Reading a minibinder interface on YolD

The starting design is a helical minibinder of 93 residues that lies against the strands and neighbouring loops of YolD, a protein from Bacillus.

The target sequence, which may be one domain of YolD: MGLDKSTWDKNKAEKLNQLRFTEKGTERANQVKSIRMICHSMEFNTPVNIVYADKETALLIIGHIHYFNEMDNYIKVVDKFEHTEAILLESIIDIYPRDNPI

The starting binder: SSEIARLAGQIKPKLEIIFKRADPGDKEAMSFLKMMINIMSQPAKLTKKEVRSSIRVTEVVYDSLEAKGNTELVKISDEALDLLEKLDKVQPN

Computed backbone of the complex, before any changes:
């Protein structure tokens, strides 16, 4: 009645490959979005929301990007607590504008 | 400390109310609320970064709730913010 083991294993492997390709495409799109938002925010001095990975958790920082090191791919963000956070671009999960009147 | 545990215990149920009743379509905010609830369940592991991140998430949620006219959840999120600010002051690291 059910699928044999060989057929089941092939279908599972194919599904996992599709998920890996989807994750890879999502990571590339997030990197492109991150670079666009970094450049835009710095050019127009607009605040951004940044969701980033720190150890085993995701954190939110909201502030202005004051520095972008293109060689080492990190930014420095200053928040309302006057704390400067160095964030690797690879650690950015999402970046988007602070929804404020401009 | 017992003050950190007390404040976390007051914050957690407010975040749970917001998580259960707010718009699930804001997937990033909902994911952060879930993580904050888990964080507040383990006050001995709390860090200042986690408290400040929780403040920022709650502020984002407050703005979204206000824009949607959800007065009850706005009040709850404002109460959570007040407690989180107290937690930030007593949290050493």
């Amino acid at each position: 009645m059910g699928l044999d083991k060989s057929t089941w294993d092939k279908n599972k492997a194919e599904k996992l490959n599709q998920l890996r390709f989807t994750e890879k495409g999502t990571e590339r799109a997030n990197q492109v979005k991150s670079i666009r938002m970094i450049c835009h925010s710095m050019e127009f001095n607009t605040p951004v929301n940044i969701v980033y990975a720190d150890k085993e958790t995701a954190l939110l920082i909201i502030g202005h990007i004051h520095y972008f090191n293109e060689m080492d791919n990190y930014i420095k963000v200053v928040d309302k607590f006057e704390h400067t956070e160095a964030i690797l671009l690879e650690s950015i999960i999402d970046i988007y504008p602070r929804d404020n009147p401009i | 400390s017992s003050e950190i545990a007390r404040l976390a215990g007051q914050i957690k149920p407010k975040l749970e109310i917001i998580f259960k009743r707010a718009d699930p379509g804001d997937k990033e905010a909902m994911s952060f609320l879930k993580m904050m609830i888990n964080i507040m369940s383990q006050p001995a592991k709390l860090t200042k970064k986690e408290v400040r991140s929780s403040i920022r998430v709650t502020e984002v949620v407050y703005d979204s709730l206000e824009a949607k006219g959800n007065t009850e959840l706005v009040k709850i999120s404002d109460e959570a913010l007040d407690l989180l600010e107290k937690l930030d002051k007593v949290q050493p690291n």

All structures here are predicted, and every statement about binding is computed from their interfaces rather than measured.

Binder helix 3 supplies most of the contact. Its S53, R56 and V57 cover a hydrophobic strand containing target L59, L60 and I62, with S53 and R56 also hydrogen bonding to that strand's backbone. Binder R52 and I55 rest against F81 in a target loop. Salt bridges join binder K49 to target D54 and E85, binder E59 to target K80, and binder D63 to target R98. From helix 2, binder F32 meets target V51, A58 and L59. Like charges approach each other where binder E28 nears target D94 and binder R56 nears target K80.

All mutations are in the binder, and each design is built from, and compared with, the best design so far.

E59→Y is predicted to improve binding greatly. The glutamate's salt bridge to target K80 gives way to a tyrosine lying against target K80 and F81, where a ring plausibly suits both the lysine's hydrocarbon stem and the phenylalanine. The binder also shifts: its E28 leaves target D94 and hydrogen bonds to target Y96, and its E50 bonds to target T57. The gain may therefore owe something to the new placement as well as to the ring. This becomes the best design so far.

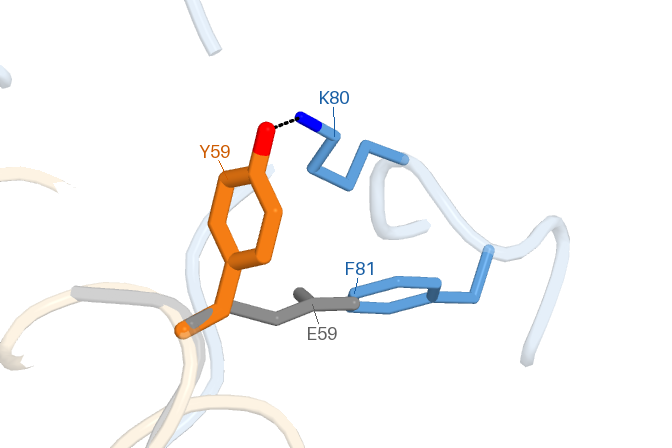
E59→Y beside target K80 and F81, with the old side chain in gray, the new one in orange and target residues in blue. These views use one predicted model apiece and draw its polar contacts as dashes; the text goes by what most predictions agree on, which may be fewer bonds.

With R56→N, predicted binding is sharply reduced. The arginine, in the middle of helix 3, now hydrogen bonds to the backbone of target L60, lies along target L60 and I61, and pairs with target D79. Asparagine lacks its reach and charge, but the variant cannot be placed reliably, so its contacts are unknown.

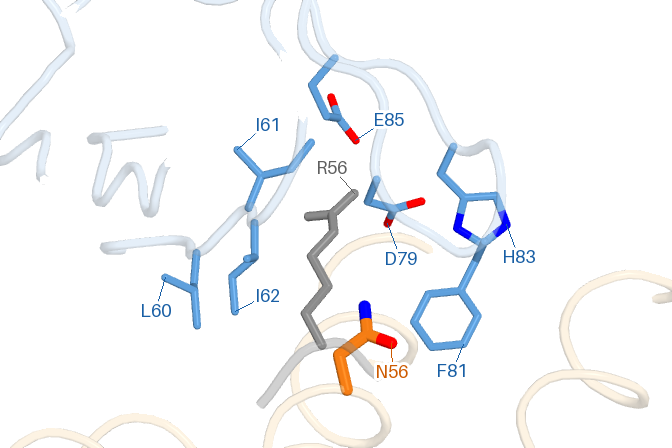
R56→N overlaid on the earlier pose, near target L60, I61, I62 and D79.

D63→E leaves predicted binding about the same. In the best design so far, this helix 3 aspartate has no consistent partner, while glutamate, one carbon longer, reaches target R98. An exposed salt bridge may barely repay the cost of shedding water. The mutation is not kept.

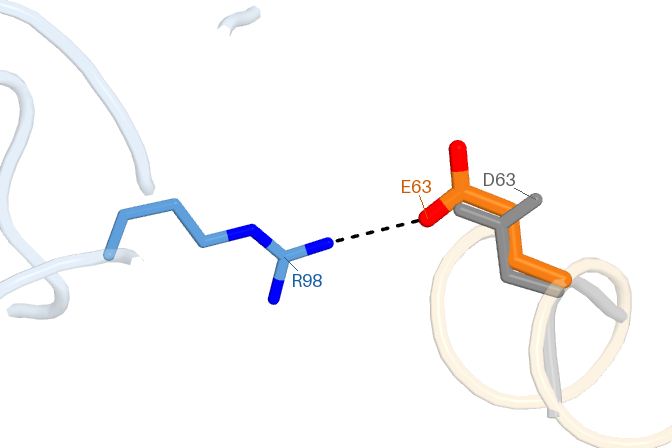
D63→E with target R98.

Predicted binding is also essentially unchanged by R56→N + Y59→E + D63→E. In a shifted pose, N56 gives up the salt bridge to target D79 but keeps the backbone bond to target L60 and touches target I62. E59 trades ring packing for a salt bridge to target K80, and E63 engages target R98 and N100. Neither R56 nor Y59 is thus indispensable, and their value appears to depend on their neighbours. The design carrying only E59→Y stays the best so far.

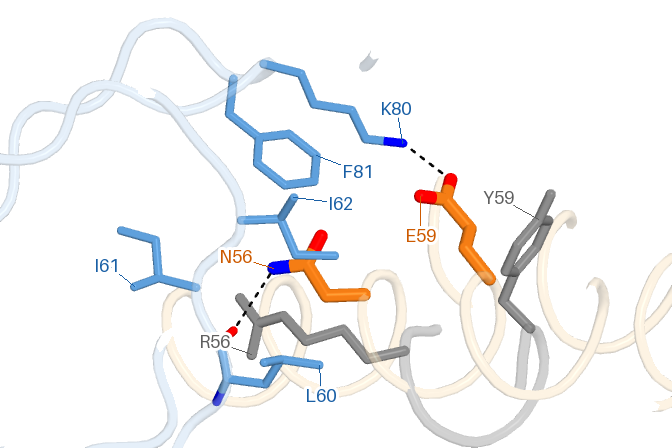
R56→N and Y59→E with target L60, I61, I62, K80 and F81.

R56→N + S64→R is predicted to impair binding. The binder moves, and N56 bonds to the backbone of target I62 in place of L60. The salt bridge to target D79 is lost, as is the bond from binder E50 to target T57. Position 64, also on helix 3, makes no lasting contact as serine or arginine, so it offers no visible compensation.

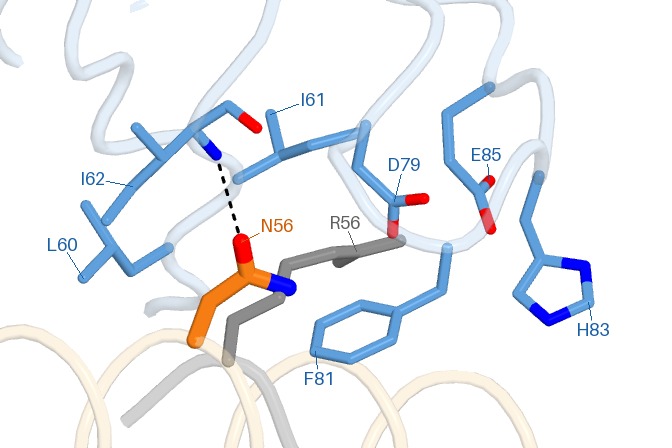
R56→N among target L60, I61, I62 and D79.

A large drop in predicted binding follows F32→V + Y59→Q. On helix 2, phenylalanine spans target V51 and L60, whereas the smaller valine meets V51 and A58. Glutamine abandons the tyrosine's contacts with target K80 and F81 and only grazes target R98. The pose changes too, returning binder E28 to the vicinity of target D94. Lost aromatic packing is a likely cause, though the two mutations cannot be weighed separately.

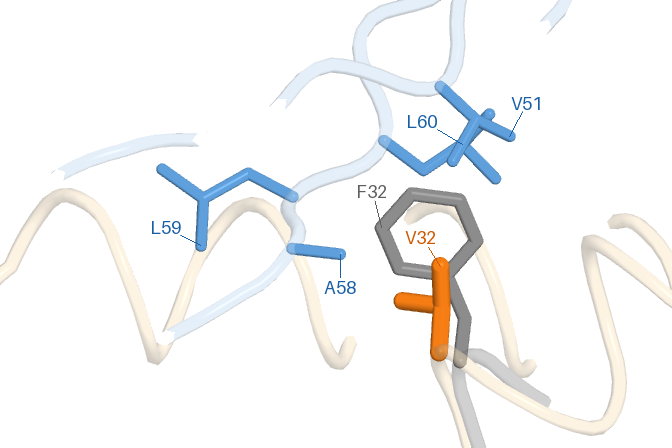
F32→V with target V51, A58, L59 and L60.

R52→K + R56→M is predicted to impair binding severely. Position 52 exchanges contact with target H83 for a salt bridge to target D79. Methionine spreads over target L60, I61, I62 and I102, but its side chain cannot donate a hydrogen bond to the strand's backbone. As the binder resettles, its Y59 parts from target F81. Extra hydrophobic contact apparently does not make up for what this pair removes.

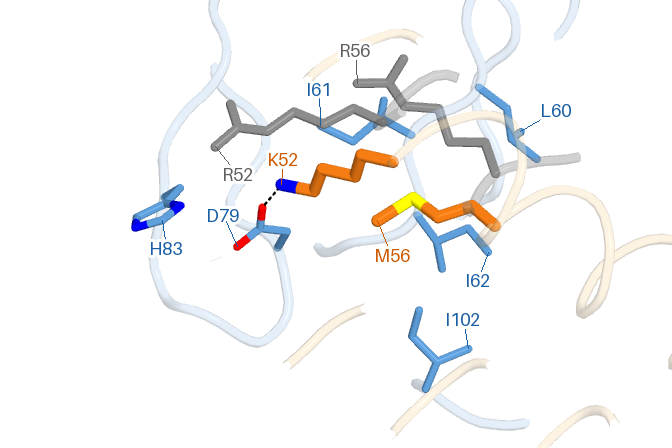
R52→K and R56→M with target L60, I61, I62, D79, H83 and I102.

For K49→Y + I55→E, predicted binding is greatly reduced, and the model finds no dependable arrangement for the complex. Before mutation, these helix 3 residues provide a salt bridge to target D54 and a nonpolar contact with target F81, respectively. Tyrosine removes the positive charge, and glutamate would put a carboxylate against a hydrophobic ring. Either could be costly.

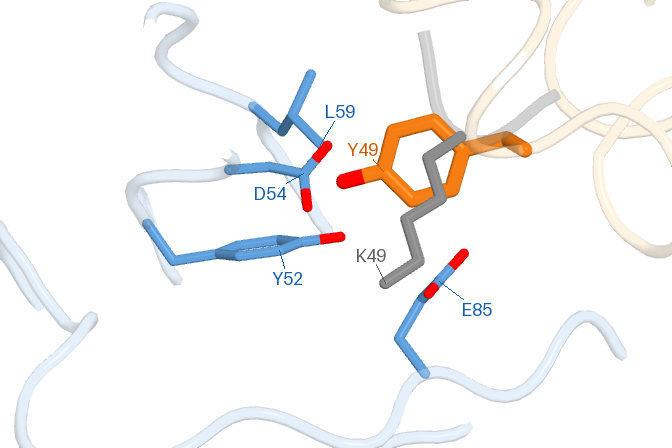
K49→Y overlaid on the earlier pose, with target Y52, D54, L59 and E85.

R56→N + V57→M + E85→Y makes little difference to predicted binding. N56 holds the backbone of target L60, and M57 lies against that leucine as valine did. On binder helix 4, Y85 brushes target K80 and F81, where glutamate had no regular contact. The pose shifts, separating binder Y59 from target F81. Together the other two mutations seem to offset the cost of R56→N, but the set is not carried forward.

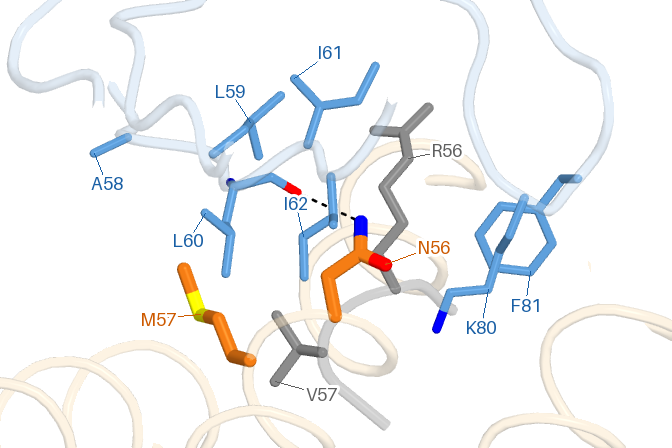
R56→N and V57→M along the target strand from A58 to I62.

E50→K + E85→Y is predicted to improve binding. On helix 3, lysine gives up the glutamate's hydrogen bond to target T57 but lies across both T57 and L59. Binder Y85 makes a glancing contact with target F81. The lysine's long stem may suit the nonpolar surface, and removing two negative charges may help near the target's acidic residues, although neither mutation is tested alone. Both join Y59 in the best design so far.

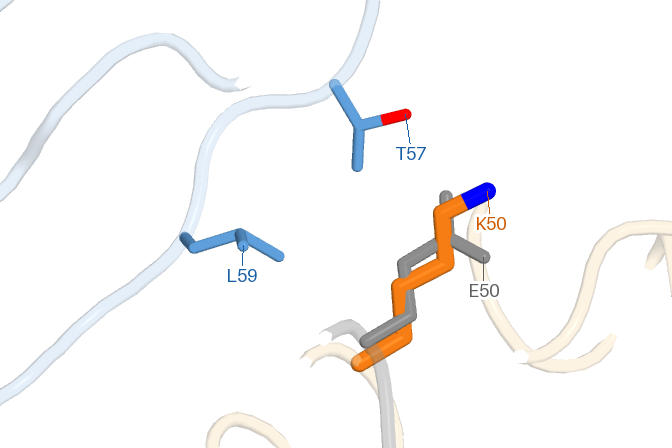
E50→K with target T57 and L59.

Predicted binding is reduced by R56→Q + Y59→W. Glutamine touches target I62 and bonds to its backbone, replacing the arginine's contacts with target L60, I61 and D79. The tyrosine, which in this background rests on target F81 and I102, becomes a tryptophan that only skims target K80. A larger ring does not guarantee more packing.

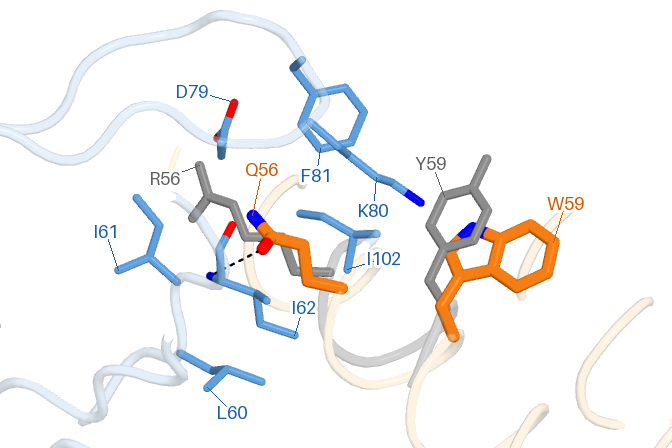
R56→Q and Y59→W with target L60, I62, D79, K80, F81 and I102.

F32→H + R56→N is likewise predicted to impair binding. Histidine hydrogen bonds to target Y96 but leaves the patch at target V51 and L60 that phenylalanine covers. N56 retains the backbone bond to target L60 without the salt bridge to target D79, while target R98 switches partners from binder E28 to binder D63. Poorer hydrophobic cover at position 32 would fit the valine design too, but R56→N can be costly in itself.

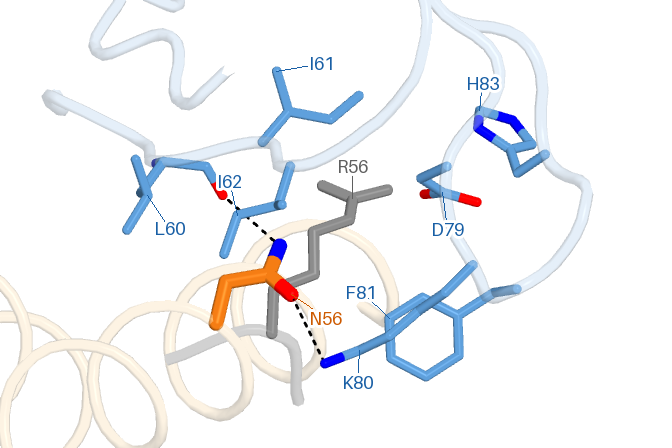
R56→N near target L60, I61, I62, D79 and F81.

With R56→N + V57→M + D63→E, predicted binding is improved. N56 preserves the backbone bond to target L60 and sits against L60 and I62. M57 extends the valine's contact with target L60 to L59 as well, and E63 pairs with target R98, which the aspartate did not. Around the target loop, binder R52 moves from H83 to F81 as binder Y59 leaves that ring, and binder Y85 hydrogen bonds to target K80.

Singly, in an earlier background, R56→N is very unfavorable and D63→E is neutral. The short asparagine therefore seems to need support from surrounding contacts. All three mutations are carried forward in the best design so far.

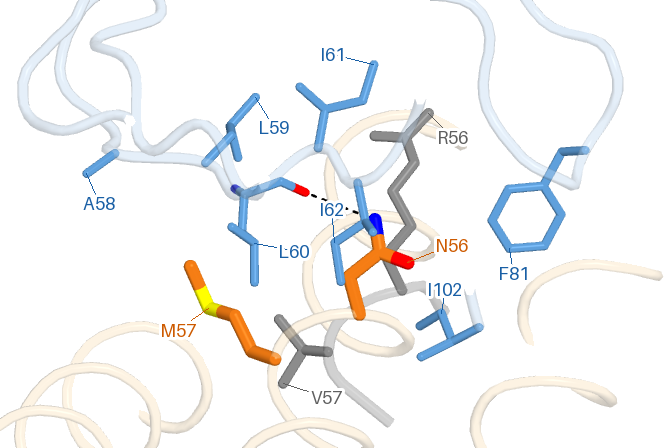
R56→N and V57→M with target L59, L60, I61, I62 and F81.

N56→I + V60→Q is predicted to impair binding greatly. Isoleucine contacts target L60, I62 and F81 but cannot make the asparagine's bond to the backbone. One helical turn along, glutamine replaces the valine's faint contacts with packing against target I62 and a hydrogen bond to target R98. Meanwhile binder F32, M57 and Y59 lose target V51, L59 and I102, respectively. As with methionine, a nonpolar residue at 56 may leave a backbone group unsatisfied, though Q60 could share the blame.

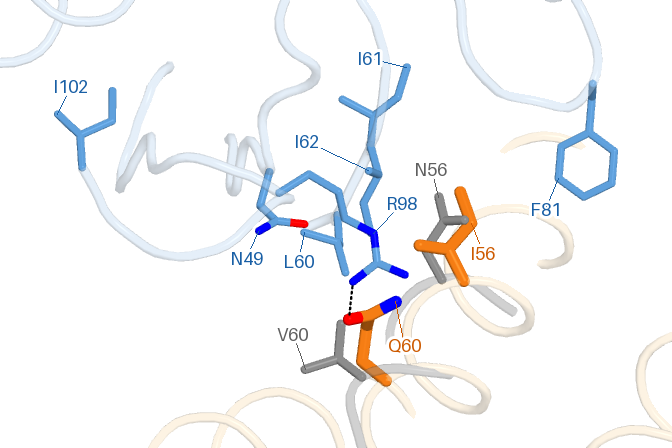
N56→I and V60→Q with target N49, L60, I62, F81 and R98.

R52→F alone reduces predicted binding by a wide margin. Arginine lies against target F81, but phenylalanine goes to target H83 instead of pairing with that ring. Binder N56 and Y85 lose their hydrogen bonds to the target, and binder M57 slips off target L59. The arginine's long, flexible side chain may help seat this whole stretch of helix 3.

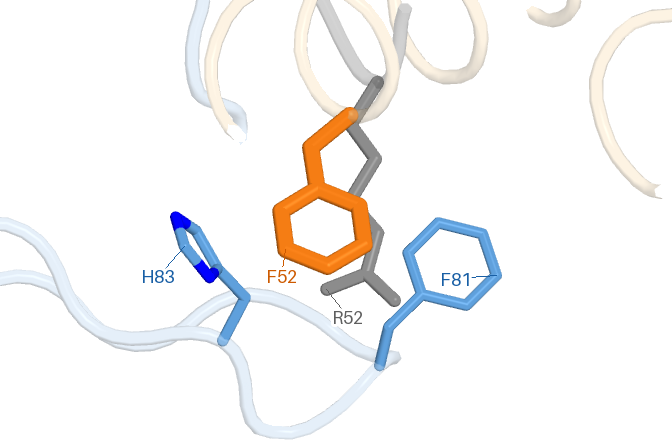
R52→F with target F81 and H83.

Predicted binding falls steeply with K49→H + E63→W + Y85→S. Histidine keeps a hydrogen bond and some packing with target E85, but the lysine's salt bridges to target D54 and E85 are gone. Tryptophan exchanges the bridge to target R98 for contact with target N100 and I102, and serine no longer reaches target K80. The backbone bond made by binder N56 also disappears. Losing polar anchors at both ends of helix 3 probably outweighs the additions, including a bridge from binder E28 to target R98.

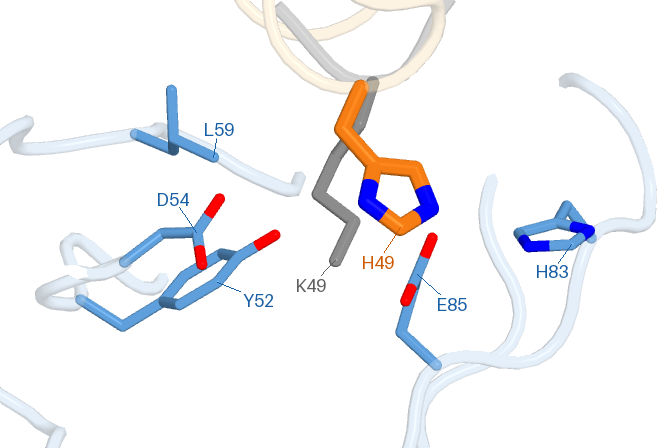
K49→H with target Y52, D54, L59, H83 and E85.

E28→Y + S53→L + I55→E is predicted to impair binding heavily. The variant has no trustworthy placement, so only the old contacts offer clues. E28 on helix 2 bonds to target Y96, S53 sits against target L59 while bonding to the backbone of L60, and I55 meets target F81. Leucine adds bulk and removes the serine's hydroxyl, and glutamate again brings charge to a nonpolar contact. Their individual costs are unresolved.

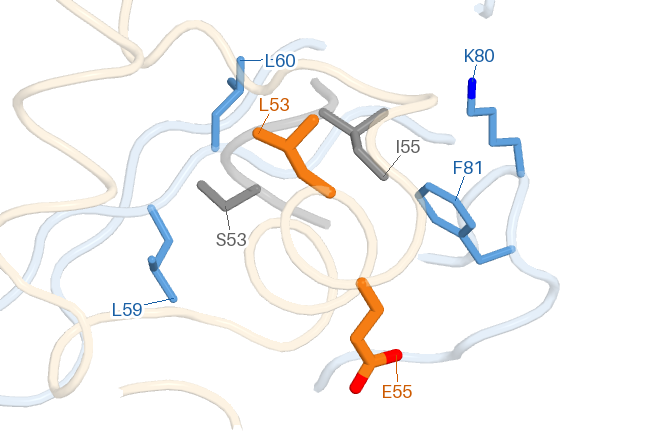
S53→L and I55→E overlaid on the earlier pose, with target L59, L60, K80 and F81.

The charge reversal E63→R reduces predicted binding. The salt bridge to target R98 is lost, and the new arginine, presumably repelled by it, makes only slight contact with target N100. Binder N56 also loses its backbone bond, and binder M57 its contact with target L59. Although adding this bridge is neutral earlier, here it may help hold the helix in place.

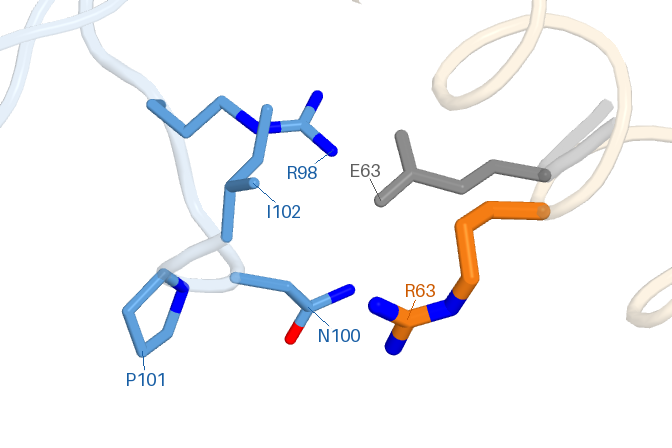
E63→R with target R98, N100, P101 and I102.

For R52→K + S53→Q, predicted binding is much reduced, and the binder's position is too uncertain to read new contacts. The pair replaces the arginine lying on target F81 and the serine bonded to the backbone of target L60. Glutamine can hydrogen bond, so its length may be the difficulty where helix and strand come close. That would agree with the leucine design, but position 53 is never changed alone.

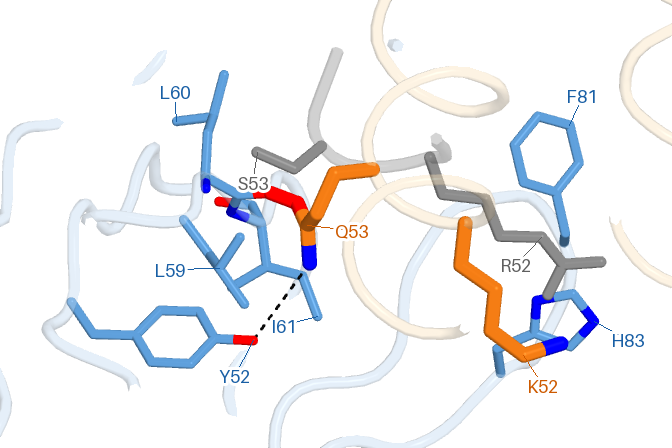
R52→K and S53→Q with target Y52, L59, L60, F81 and H83.

The best design overall carries E50→K + R56→N + V57→M + E59→Y + D63→E + E85→Y. Its interface is modelled with confidence, and its predicted binding is greatly improved over the start.

Its sequence: SSEIARLAGQIKPKLEIIFKRADPGDKEAMSFLKMMINIMSQPAKLTKKKVRSSINMTYVVYESLEAKGNTELVKISDEALDLLYKLDKVQPN

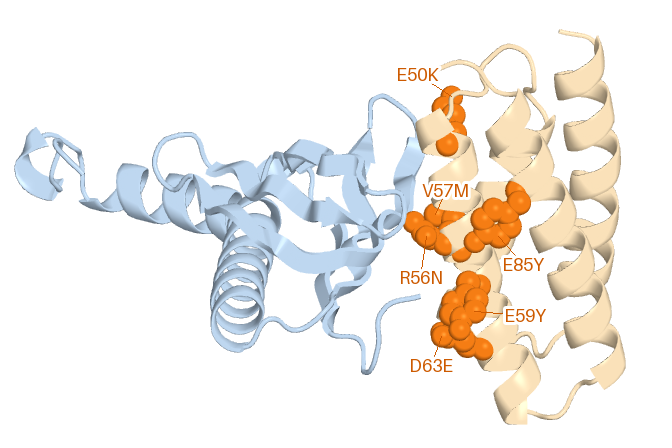
The final complex, with the target in pale blue, the binder in pale orange and side chains that differ from the start as orange spheres.

Against YolD, the predictions favor a helix that both covers the strand from target L59 to I62 and hydrogen bonds to its backbone. At the centre, this means a small serine at binder 53, a hydrogen bond donor at 56 and a hydrophobic residue at 57. Arginine serves at 56 in the earlier backgrounds, while asparagine comes out ahead only alongside M57 and E63, with K50 and Y85 already present. Binder F32 extends the nonpolar cover to target V51, and binder R52 and I55 hold target F81.

Around that centre, the predictions favor matched charges and well-placed tyrosines: binder K49 by target D54 and E85, binder E63 by target R98, binder Y59 on target I102 and binder Y85 at target K80. Single mutations argue against phenylalanine at binder 52, arginine at 63 and an unsupported asparagine at 56. Combined mutations suggest, less firmly, avoiding bulk at binder 53, negative charge at 55, nonpolar side chains at 56, smaller or polar residues at 32, and loss of the positive charge at 49.